The target is the urease accessory protein UreE from Alphaproteobacteria.

Target sequence: MLIVGEILGHADETRFRHRRRDRIWIAAADAGRRRLRRTSEAGADVGIDLQKPGWLSDGAVLDDDGTRILTVARLPEEVMIVTLSETDILAAFRVGHALGNRHAPCELRGREVIVPVTETPELTARPLLAHNIDPAHIRFARIPFAADAPPVCAGAGHDHPADRPRHHHHHHHAE

Starting binder, a 78-residue minibinder: MELVNGYLVRFYGEDKEKDRKALDKMLELAEKQGEKISPDVKLYVLSYKDSDGNERFFLQASDGRTFIYDGDTLKKVQ

Predicted complex (target, then binder):
Amino acid sequence: MLIVGEILGHADETRFRHRRRDRIWIAAADAGRRRLRRTSEAGADVGIDLQKPGWLSDGAVLDDDGTRILTVARLPEEVMIVTLSETDILAAFRVGHALGNRHAPCELRGREVIVPVTETPELTARPLLAHNIDPAHIRFARIPFAADAPPVCAGAGHDHPADRPRHHHHHHHAE
Amino acid sequence: MELVNGYLVRFYGEDKEKDRKALDKMLELAEKQGEKISPDVKLYVLSYKDSDGNERFFLQASDGRTFIYDGDTLKKVQ
């Protein structure tokens, strides 16, 4: 069994560009776990035992043997995709405000805001509809969600555990 | 969503006929392996290319299970 204790970097880094790629598939629910065991696509038995808490983000490099890297690949999950208009800055603000009020994680890809569906598509879209976002700009897909840390694009990100017993740190922006 | 073999299924690829044939094989293999999937469970079928460029499929279930099919073997990954 291969034991990995730290994230070495991201698969897009130049130092990895000529490596063969092996991967382990990680669900969203497991992305924050420090310990787990997976079989890689190439059949390697991998034990993850991170020395520090971290996110198993899409593209995270867990091992490099000089010829191949072992990477995290995030399993597809249902997402809401909101298309932003170039000519309507106020709509983009309303999207950010609505998502920030719900502490919704999101990812920006070009002109699209990508938000994981955690319960139902209808519940995920509801804050946007309440803020008068045109339903024609909202669609749903099933894709890997790459942004696992609190989102910076939906507003001020913070680790406010309003639904949890622990006290929460307040901060202006993560990024 | 479509009804396929008593399941509600969504296909995310552009070639539904190919993806439907893959689903039939994936369901056959799941049954052989003792994976019982209730008729109330919704199924999601997606294709992707592995690092060697070979086509593979996800079969995801609304109960949280995910399987990968490489054209021969079905593996449960969650």
């Amino acid at each position: 069994m291969l034991i990995v204790g730290e994230i070495l970097g991201h698969a897009d880094e130049t130092r990895f560009r000529h490596r063969r790629r092996d991967r382990i598939w990680i669900a969203a629910a497991d992305a924050g776990r420090r310990r787990l065991r997976r079989t890689s696509e190439a059949g390697a038995d991998v034990g993850i035992d991170l020395q520090k808490p971290g996110w198993l983000s899409d593209g995270a490099v867990l091992d490099d043997d000089g010829t191949r890297i072992l990477t995290v690949a995030r399993l597809p999950e249902e997402v809401m995709i909101v298309t932003l208009s170039e000519t309507d800055i106020l709509a983009a603000f309303r999207v950010g405000h609505a998502l920030g009020n719900r502490h919704a994680p999101c990812e920006l890809r070009g002109r699209e805001v990508i938000v994981p569906v955690t319960e139902t598509p209808e519940l995920t879209a509801r804050p946007l509809l309440a803020h008068n976002i045109d339903p024609a700009h909202i669609r749903f897909a099933r894709i890997p969600f790459a942004a696992d840390a609190p989102p910076v694009c939906a507003g001020a990100g913070h680790d406010h555990p309003a639904d949890r017993p622990r006290h929460h740190h307040h901060h202006h922006h993560a990024e | 969503m479509e009804l396929v073999n008593g399941y509600l299924v969504r296909f995310y690829g552009e070639d539904k006929e190919k993806d439907r044939k893959a689903l039939d094989k994936m369901l056959e293999l799941a049954e052989k392996q003792g994976e019982k999937i209730s008729p109330d469970v919704k199924l999601y079928v997606l294709s992707y290319k592995d690092s060697d460029g070979n086509e593979r499929f996800f079969l995801q279930a609304s109960d949280g299970r995910t399987f990968i099919y490489d054209g021969d073997t079905l593996k449960k990954v969650q």

Everything below is computed, not measured: models generated the interfaces, and the effects on binding were predicted by scoring them.

## Variant 1: Y48W/F58V

This variant carried two mutations on neighboring strands of the binder, Y48W on strand 3 and F58V on strand 4. Predicted binding was far weaker, so the starting design remained the template. There, binder Tyr48 packed against target Trp25 and hydrogen-bonded to target Glu41, while binder Phe58 covered target Trp25, Leu75 and Pro76. With both changed, the model no longer placed the binder reliably. Valine's smaller, non-aromatic side chain probably covered less of that greasy patch, but the pair cannot be separated.

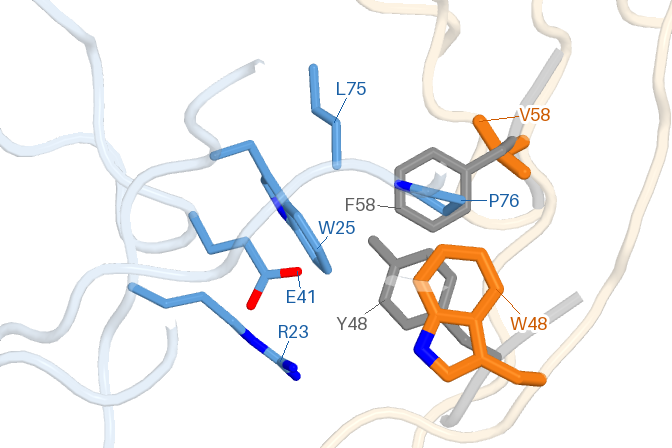
Y48W/F58V laid onto the earlier design's pose, with the old side chains in gray, the new ones in orange and target residues Arg23, Trp25, Glu41, Leu75 and Pro76 in blue. Here and below, any dashes link polar atoms that lie close in one sampled model; the text follows the consensus of the predictions, so the two can differ.

## Variant 2: L46N/D72E/K75R

Three mutations came together: L46N on strand 3, D72E in a loop and K75R on strand 6. The variant ranked better, and all three were carried into the template. Binder Leu46 had packed on target Pro76 and Arg142; Asn46 instead hydrogen-bonded to the backbone of Arg142. Arg75 gained a hydrogen bond to the backbone of target Glu41 and packed on that residue, whereas position 72 had no steady contact before or after. Elsewhere, binder Tyr48 moved from Trp25 to target Pro76 and Pro144, and binder Asp50 formed a salt bridge with target Arg23. The new polar contacts may explain the gain, though no single mutation can claim it.

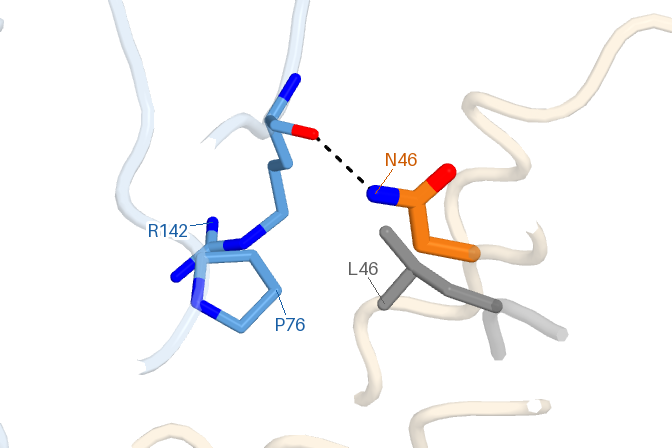
L46N, shown with target residues Pro76 and Arg142.

## Variant 3: Y12R

A single loop mutation, Y12R, was made in the binder. Predicted affinity decreased greatly, and Tyr12 stayed in the template. Tyr12 had packed on target Ala141 and Arg142. Arg12 reached a salt bridge with target Glu78, but it also sat near Arg142, where two positive charges would be expected to repel. The whole pose shifted: contacts formed elsewhere, including one between binder Glu14 and target Arg139, but the Asp50 salt bridge with Arg23 and the packing of binder Phe58 on Trp25 were lost.

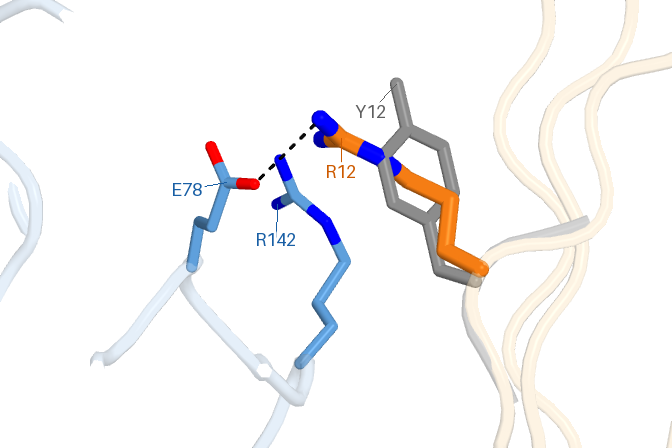
Y12R, with the old binder laid onto the new pose and target residues Glu78 and Arg142 drawn.

## Variant 4: Y48M/I68V

Here Y48M on strand 3 was paired with I68V on strand 5. Predicted binding was stronger, and both mutations joined the template. The contacts changed little: Met48 packed on target Pro76 and Pro144, just as Tyr48 had, and Val68 kept its predecessor's packing on target Trp25. Binder Phe58 gained contact with target Leu75, while binder Gln78 lost its own. These small shifts do not clearly explain the improvement, nor do they show which mutation mattered.

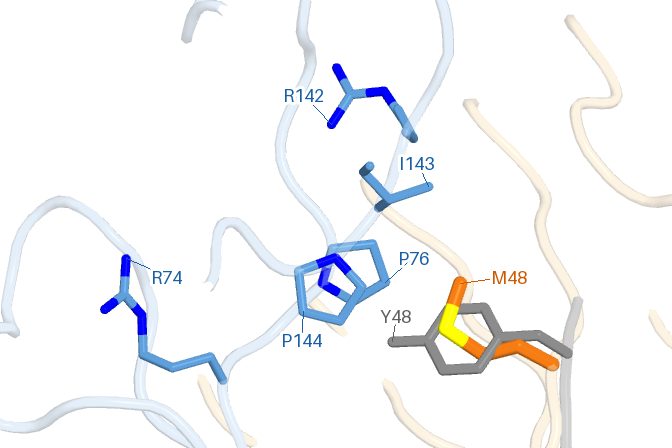
Y48M, shown with target residues Arg74, Pro76, Arg142, Ile143 and Pro144.

## Variant 5: Q78Y

The only mutation was Q78Y, at the binder's C-terminal end on strand 6. Predicted binding was improved, and Tyr78 entered the template. Gln78 had made only marginal contact with target Ala27 and Leu75. Tyr78 packed on Ile26, Ala27, Arg38 and Leu75, and hydrogen-bonded to Asp30 and to the backbone of Ala27. A large aromatic ring with a polar hydroxyl plausibly suits this mixed pocket, and since nothing else changed, the gain belongs to this mutation.

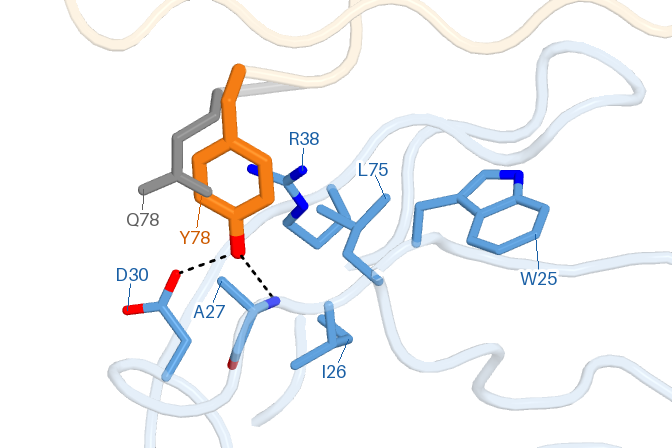
Q78Y, shown with target residues Trp25, Ile26, Ala27, Asp30, Arg38 and Leu75.

## Variant 6: F58Q/Y78T

This variant combined F58Q on strand 4 with Y78T on strand 6. It ranked far worse, leaving the template unchanged. Phe58 had been packing on target Trp25, Leu75 and Pro76, and Tyr78 on the neighboring pocket around Ile26 and Ala27. With both replaced, no dependable pose emerged. Two aromatic side chains had given way to smaller or more polar ones, a likely cause, although their shares cannot be divided.

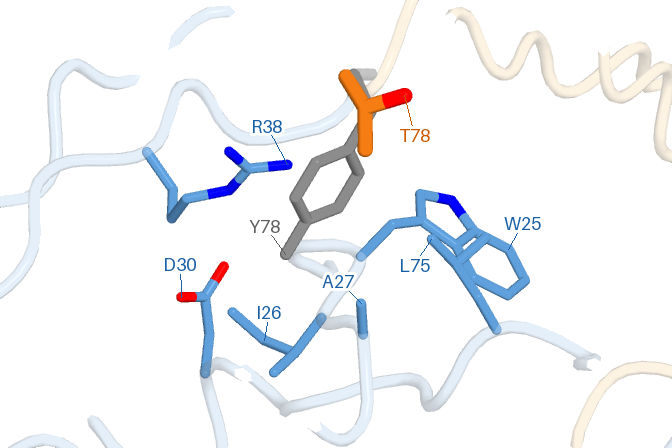
Y78T laid onto the earlier design's pose, with target residues Trp25, Ile26, Ala27, Asp30, Arg38 and Leu75.

## Variant 7: Y12R/K76R

Y12R returned in the newer template, this time beside K76R on strand 6. Predicted affinity again fell sharply, and neither mutation was kept. Tyr12 had hydrogen-bonded to target Glu78 and packed on Ala141 and Arg142. Arg12 retained that packing and made a salt bridge with Glu78, while position 76 touched nothing steadily in either form. On paper the interface looks intact, so the contacts do not explain the drop.

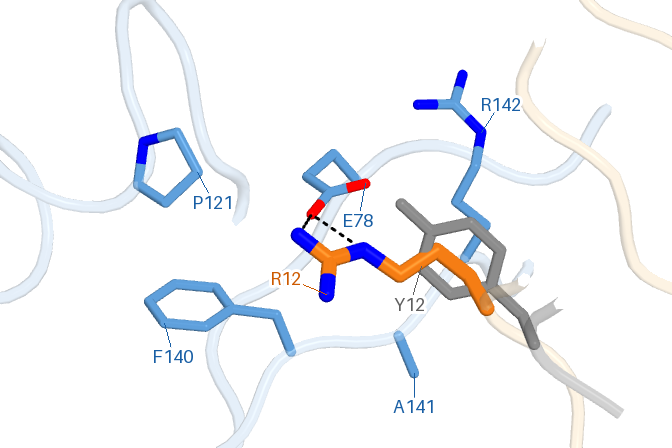
Y12R, shown with target residues Glu78, Pro121, Phe140, Ala141 and Arg142.

## Variant 8: Y44K/M48F

Two strand 3 positions changed, through Y44K and M48F. Predicted binding was much weaker, and the template stood. Tyr44 had packed on target Arg142; Lys44 instead brought a second positive charge close to it, which probably hurt. Phe48 kept the contacts with Pro76 and Pro144 and added Trp25, yet binder Phe58 lost its packing on Trp25, and binder Gln60 lost its hydrogen bond to the backbone of Pro76. The variant does not show how much each mutation contributed.

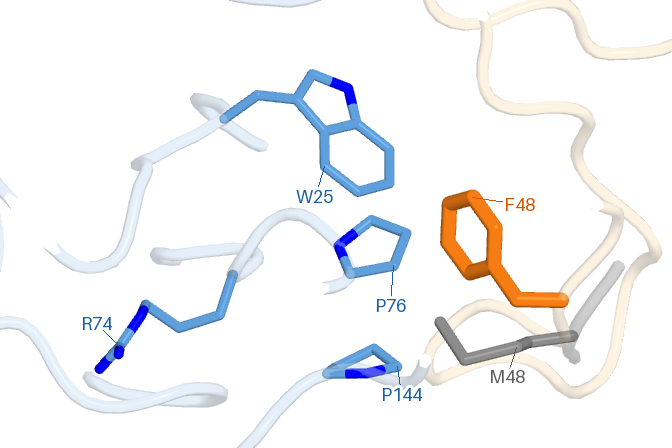
M48F, shown with target residues Trp25, Arg74, Pro76 and Pro144.

## Variant 9: R56F/F58S

Both mutations, R56F and F58S, fell on strand 4. The variant ranked far worse and was not carried forward. Arg56 had packed on target Trp25 and formed a salt bridge with Glu41, despite lying near the like-charged Arg23. Phe56 kept only the Trp25 contact. Ser58 hardly reached Pro76, where Phe58 had covered Trp25 and Leu75 as well. The pose also shifted, and binder Asp52 lost its salt bridge with Arg23. Serine is probably too small and polar for this patch, but the two effects are entangled.

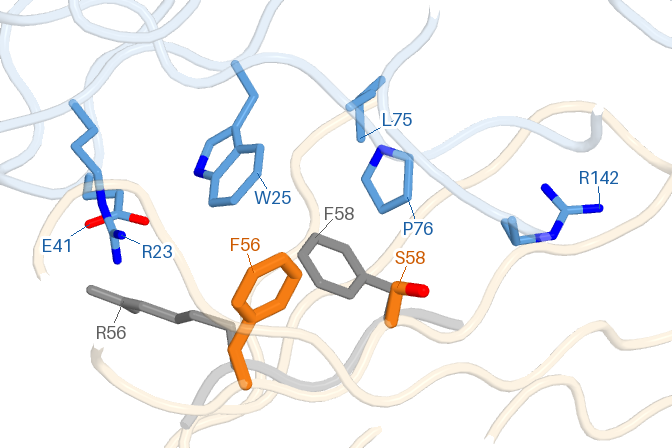
R56F/F58S, shown with target residues Arg23, Trp25, Glu41, Leu75, Pro76 and Arg142.

## Variant 10: D50S

D50S, on strand 3, was tested alone. Predicted affinity decreased greatly, so Asp50 was retained. Asp50 had held target Arg23 in a salt bridge; Ser50 made no steady contact. The neighboring Asp52 salt bridge with Arg23 disappeared too, as did the hydrogen bond from binder Ser51 to target Arg21. Losing a negative charge opposite an arginine is the likely reason, and here a single mutation accounts for the whole change.

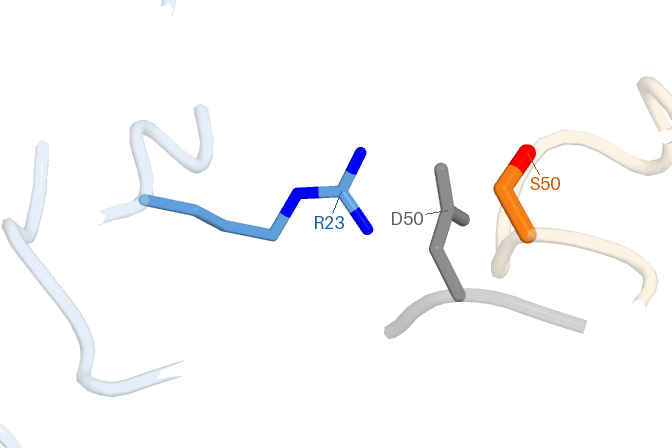
D50S, shown with target residue Arg23.

## Variant 11: S51D

One loop residue was altered, by S51D. Predicted binding was essentially unchanged, and the template kept Ser51. Ser51 had hydrogen-bonded to target Arg21 and Arg23 and packed on Arg21. Asp51 kept the packing and replaced the hydrogen bonds with salt bridges to the same two arginines. With Asp50 and Asp52 already alongside, another negative charge may have added little.

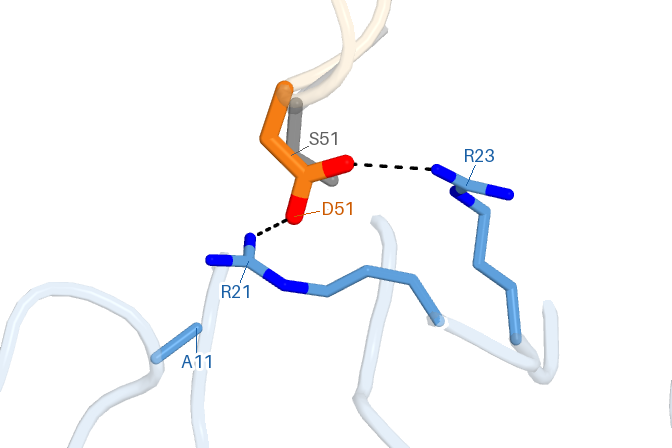
S51D, shown with target residues Ala11, Arg21 and Arg23.

## Variant 12: D50Y/T66V

D50Y on strand 3 was joined by T66V on strand 5. Predicted binding was greatly reduced, and neither mutation was adopted. Tyr50 packed on target Arg23 and Trp25 but gave up Asp50's salt bridge with Arg23. Val66 preserved the packing of Thr66 on target Leu75. The lost charge pairing is the likelier cause, in line with D50S, though T66V was not tested alone.

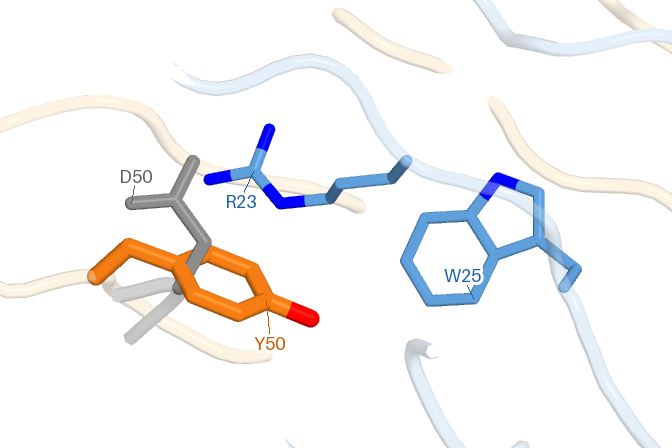
D50Y, shown with target residues Arg23 and Trp25.

## Variant 13: Y12P/R56Q/Y78D

Three separated positions changed at once: Y12P in a loop, R56Q on strand 4 and Y78D on strand 6. The variant ranked far worse, and the template was unaltered. Pro12 and Asp78 made no steady contact, abandoning what Tyr12 and Tyr78 had held. Gln56 still packed on target Trp25 and gained a hydrogen bond to Arg23, but lost the salt bridge with Glu41. Loss of two aromatic contacts probably weighed heavily, without showing which mattered most.

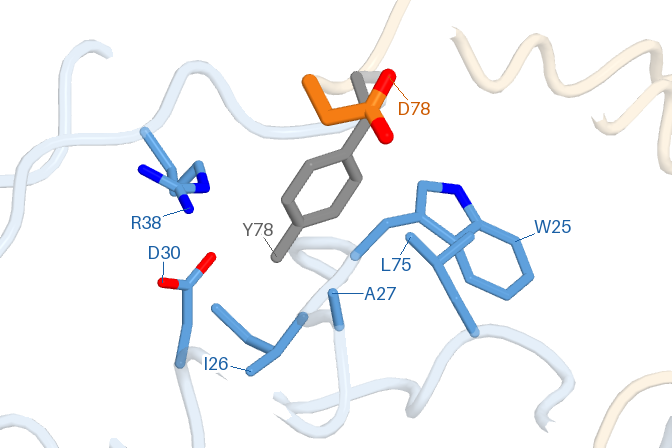
Y78D, shown with target residues Trp25, Ile26, Ala27, Asp30, Arg38 and Leu75.

## Variant 14: Y44E/R56E

Glutamate was introduced twice, as Y44E on strand 3 and R56E on strand 4. Predicted binding was far weaker, and the template did not change. Glu44 formed a salt bridge with target Arg142 but lay near Glu78. Glu56 paired with Arg23 but faced Glu41, the former partner of Arg56. Binder Asp50 and Asp52 both lost their salt bridges with Arg23. New repulsion between negative charges may have outweighed the new pairings.

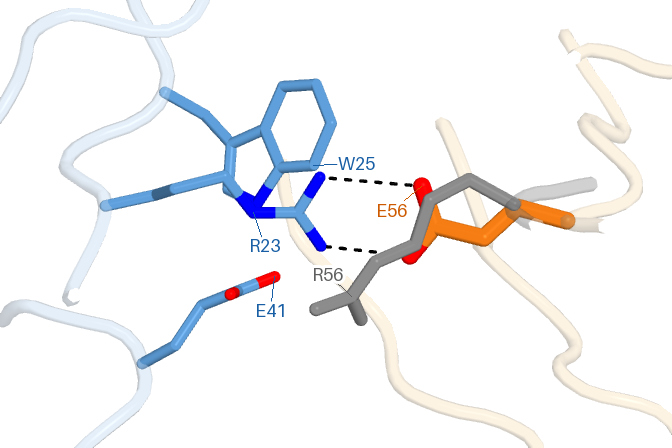
R56E, shown with target residues Arg23, Trp25 and Glu41.

## Variant 15: N46T/R56T/F58N

This variant joined N46T on strand 3 to R56T and F58N on strand 4. It ranked far worse, and none of the three was retained. Thr46 kept the hydrogen bond to the backbone of target Arg142 and also packed on that residue. Thr56, however, touched nothing steadily, and Asn58 only grazed Pro76. The salt bridges from binder Asp50 and Asp52 to Arg23 vanished as well. The shorter, uncharged Thr56 and the polar Asn58 are the more likely culprits, but the three were never separated.

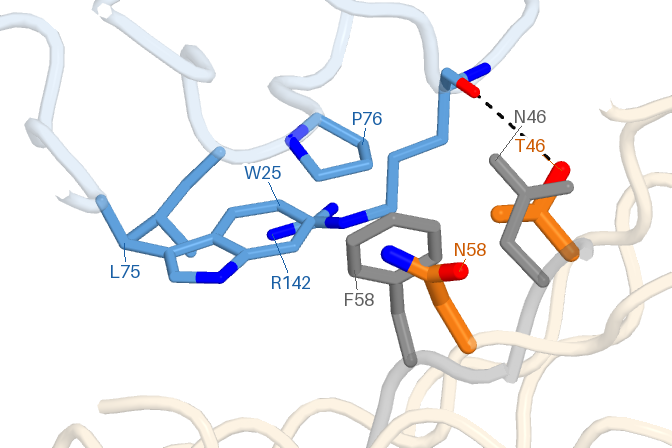
F58N and N46T, shown with target residues Trp25, Leu75, Pro76 and Arg142.

## The best design

The best design was the template set by Q78Y, carrying L46N/Y48M/I68V/D72E/K75R/Q78Y relative to the start. It ranked far better than the starting design.

Final binder: MELVNGYLVRFYGEDKEKDRKALDKMLELAEKQGEKISPDVKLYVNSMKDSDGNERFFLQASDGRTFVYDGETLRKVY

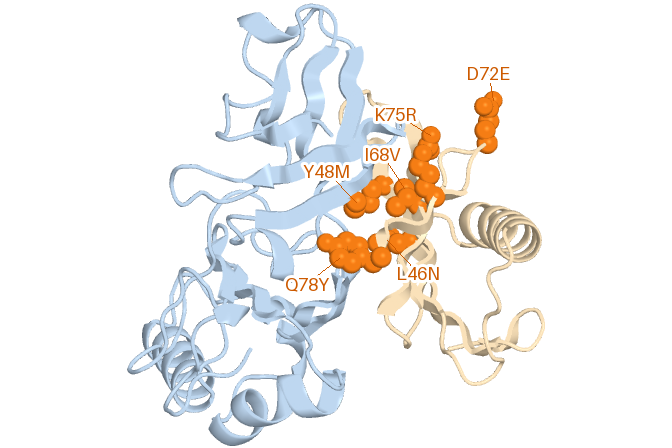
The whole final complex, with the target in pale blue, the binder in pale orange and the side chains that differ from the start as orange spheres.

## What this target wants from a binder

The predictions favor an aromatic side chain at binder position 78, where tyrosine fills the pocket around target Ile26, Ala27, Asp30, Arg38 and Leu75. This is the clearest gain, because Q78Y was tested alone. Position 58 appears to need phenylalanine over Trp25, Leu75 and Pro76: valine, glutamine, serine and asparagine all appeared in much weaker variants, though always with other mutations.

Target Arg23 calls for negative charge. Asp50 should stay, as its loss alone was predicted to be costly; Asp52 offers a second pairing, and position 51 accepts serine or aspartate equally. Arg56 seems worth keeping for Trp25 and Glu41, although its replacements were never isolated.

Near target Arg142, the predictions favor tyrosine at positions 12 and 44. Arginine at 12 ranked far worse even alone, despite pairing with Glu78, and charged residues at 44 appeared only in poor combinations. Asn46, Met48, Val68 and Arg75 belong to the best design, but their individual value remains unresolved.

Above all, avoid trading the aromatic contacts for small or polar side chains, removing Asp50, or assuming that one new salt bridge will repay a disrupted interface.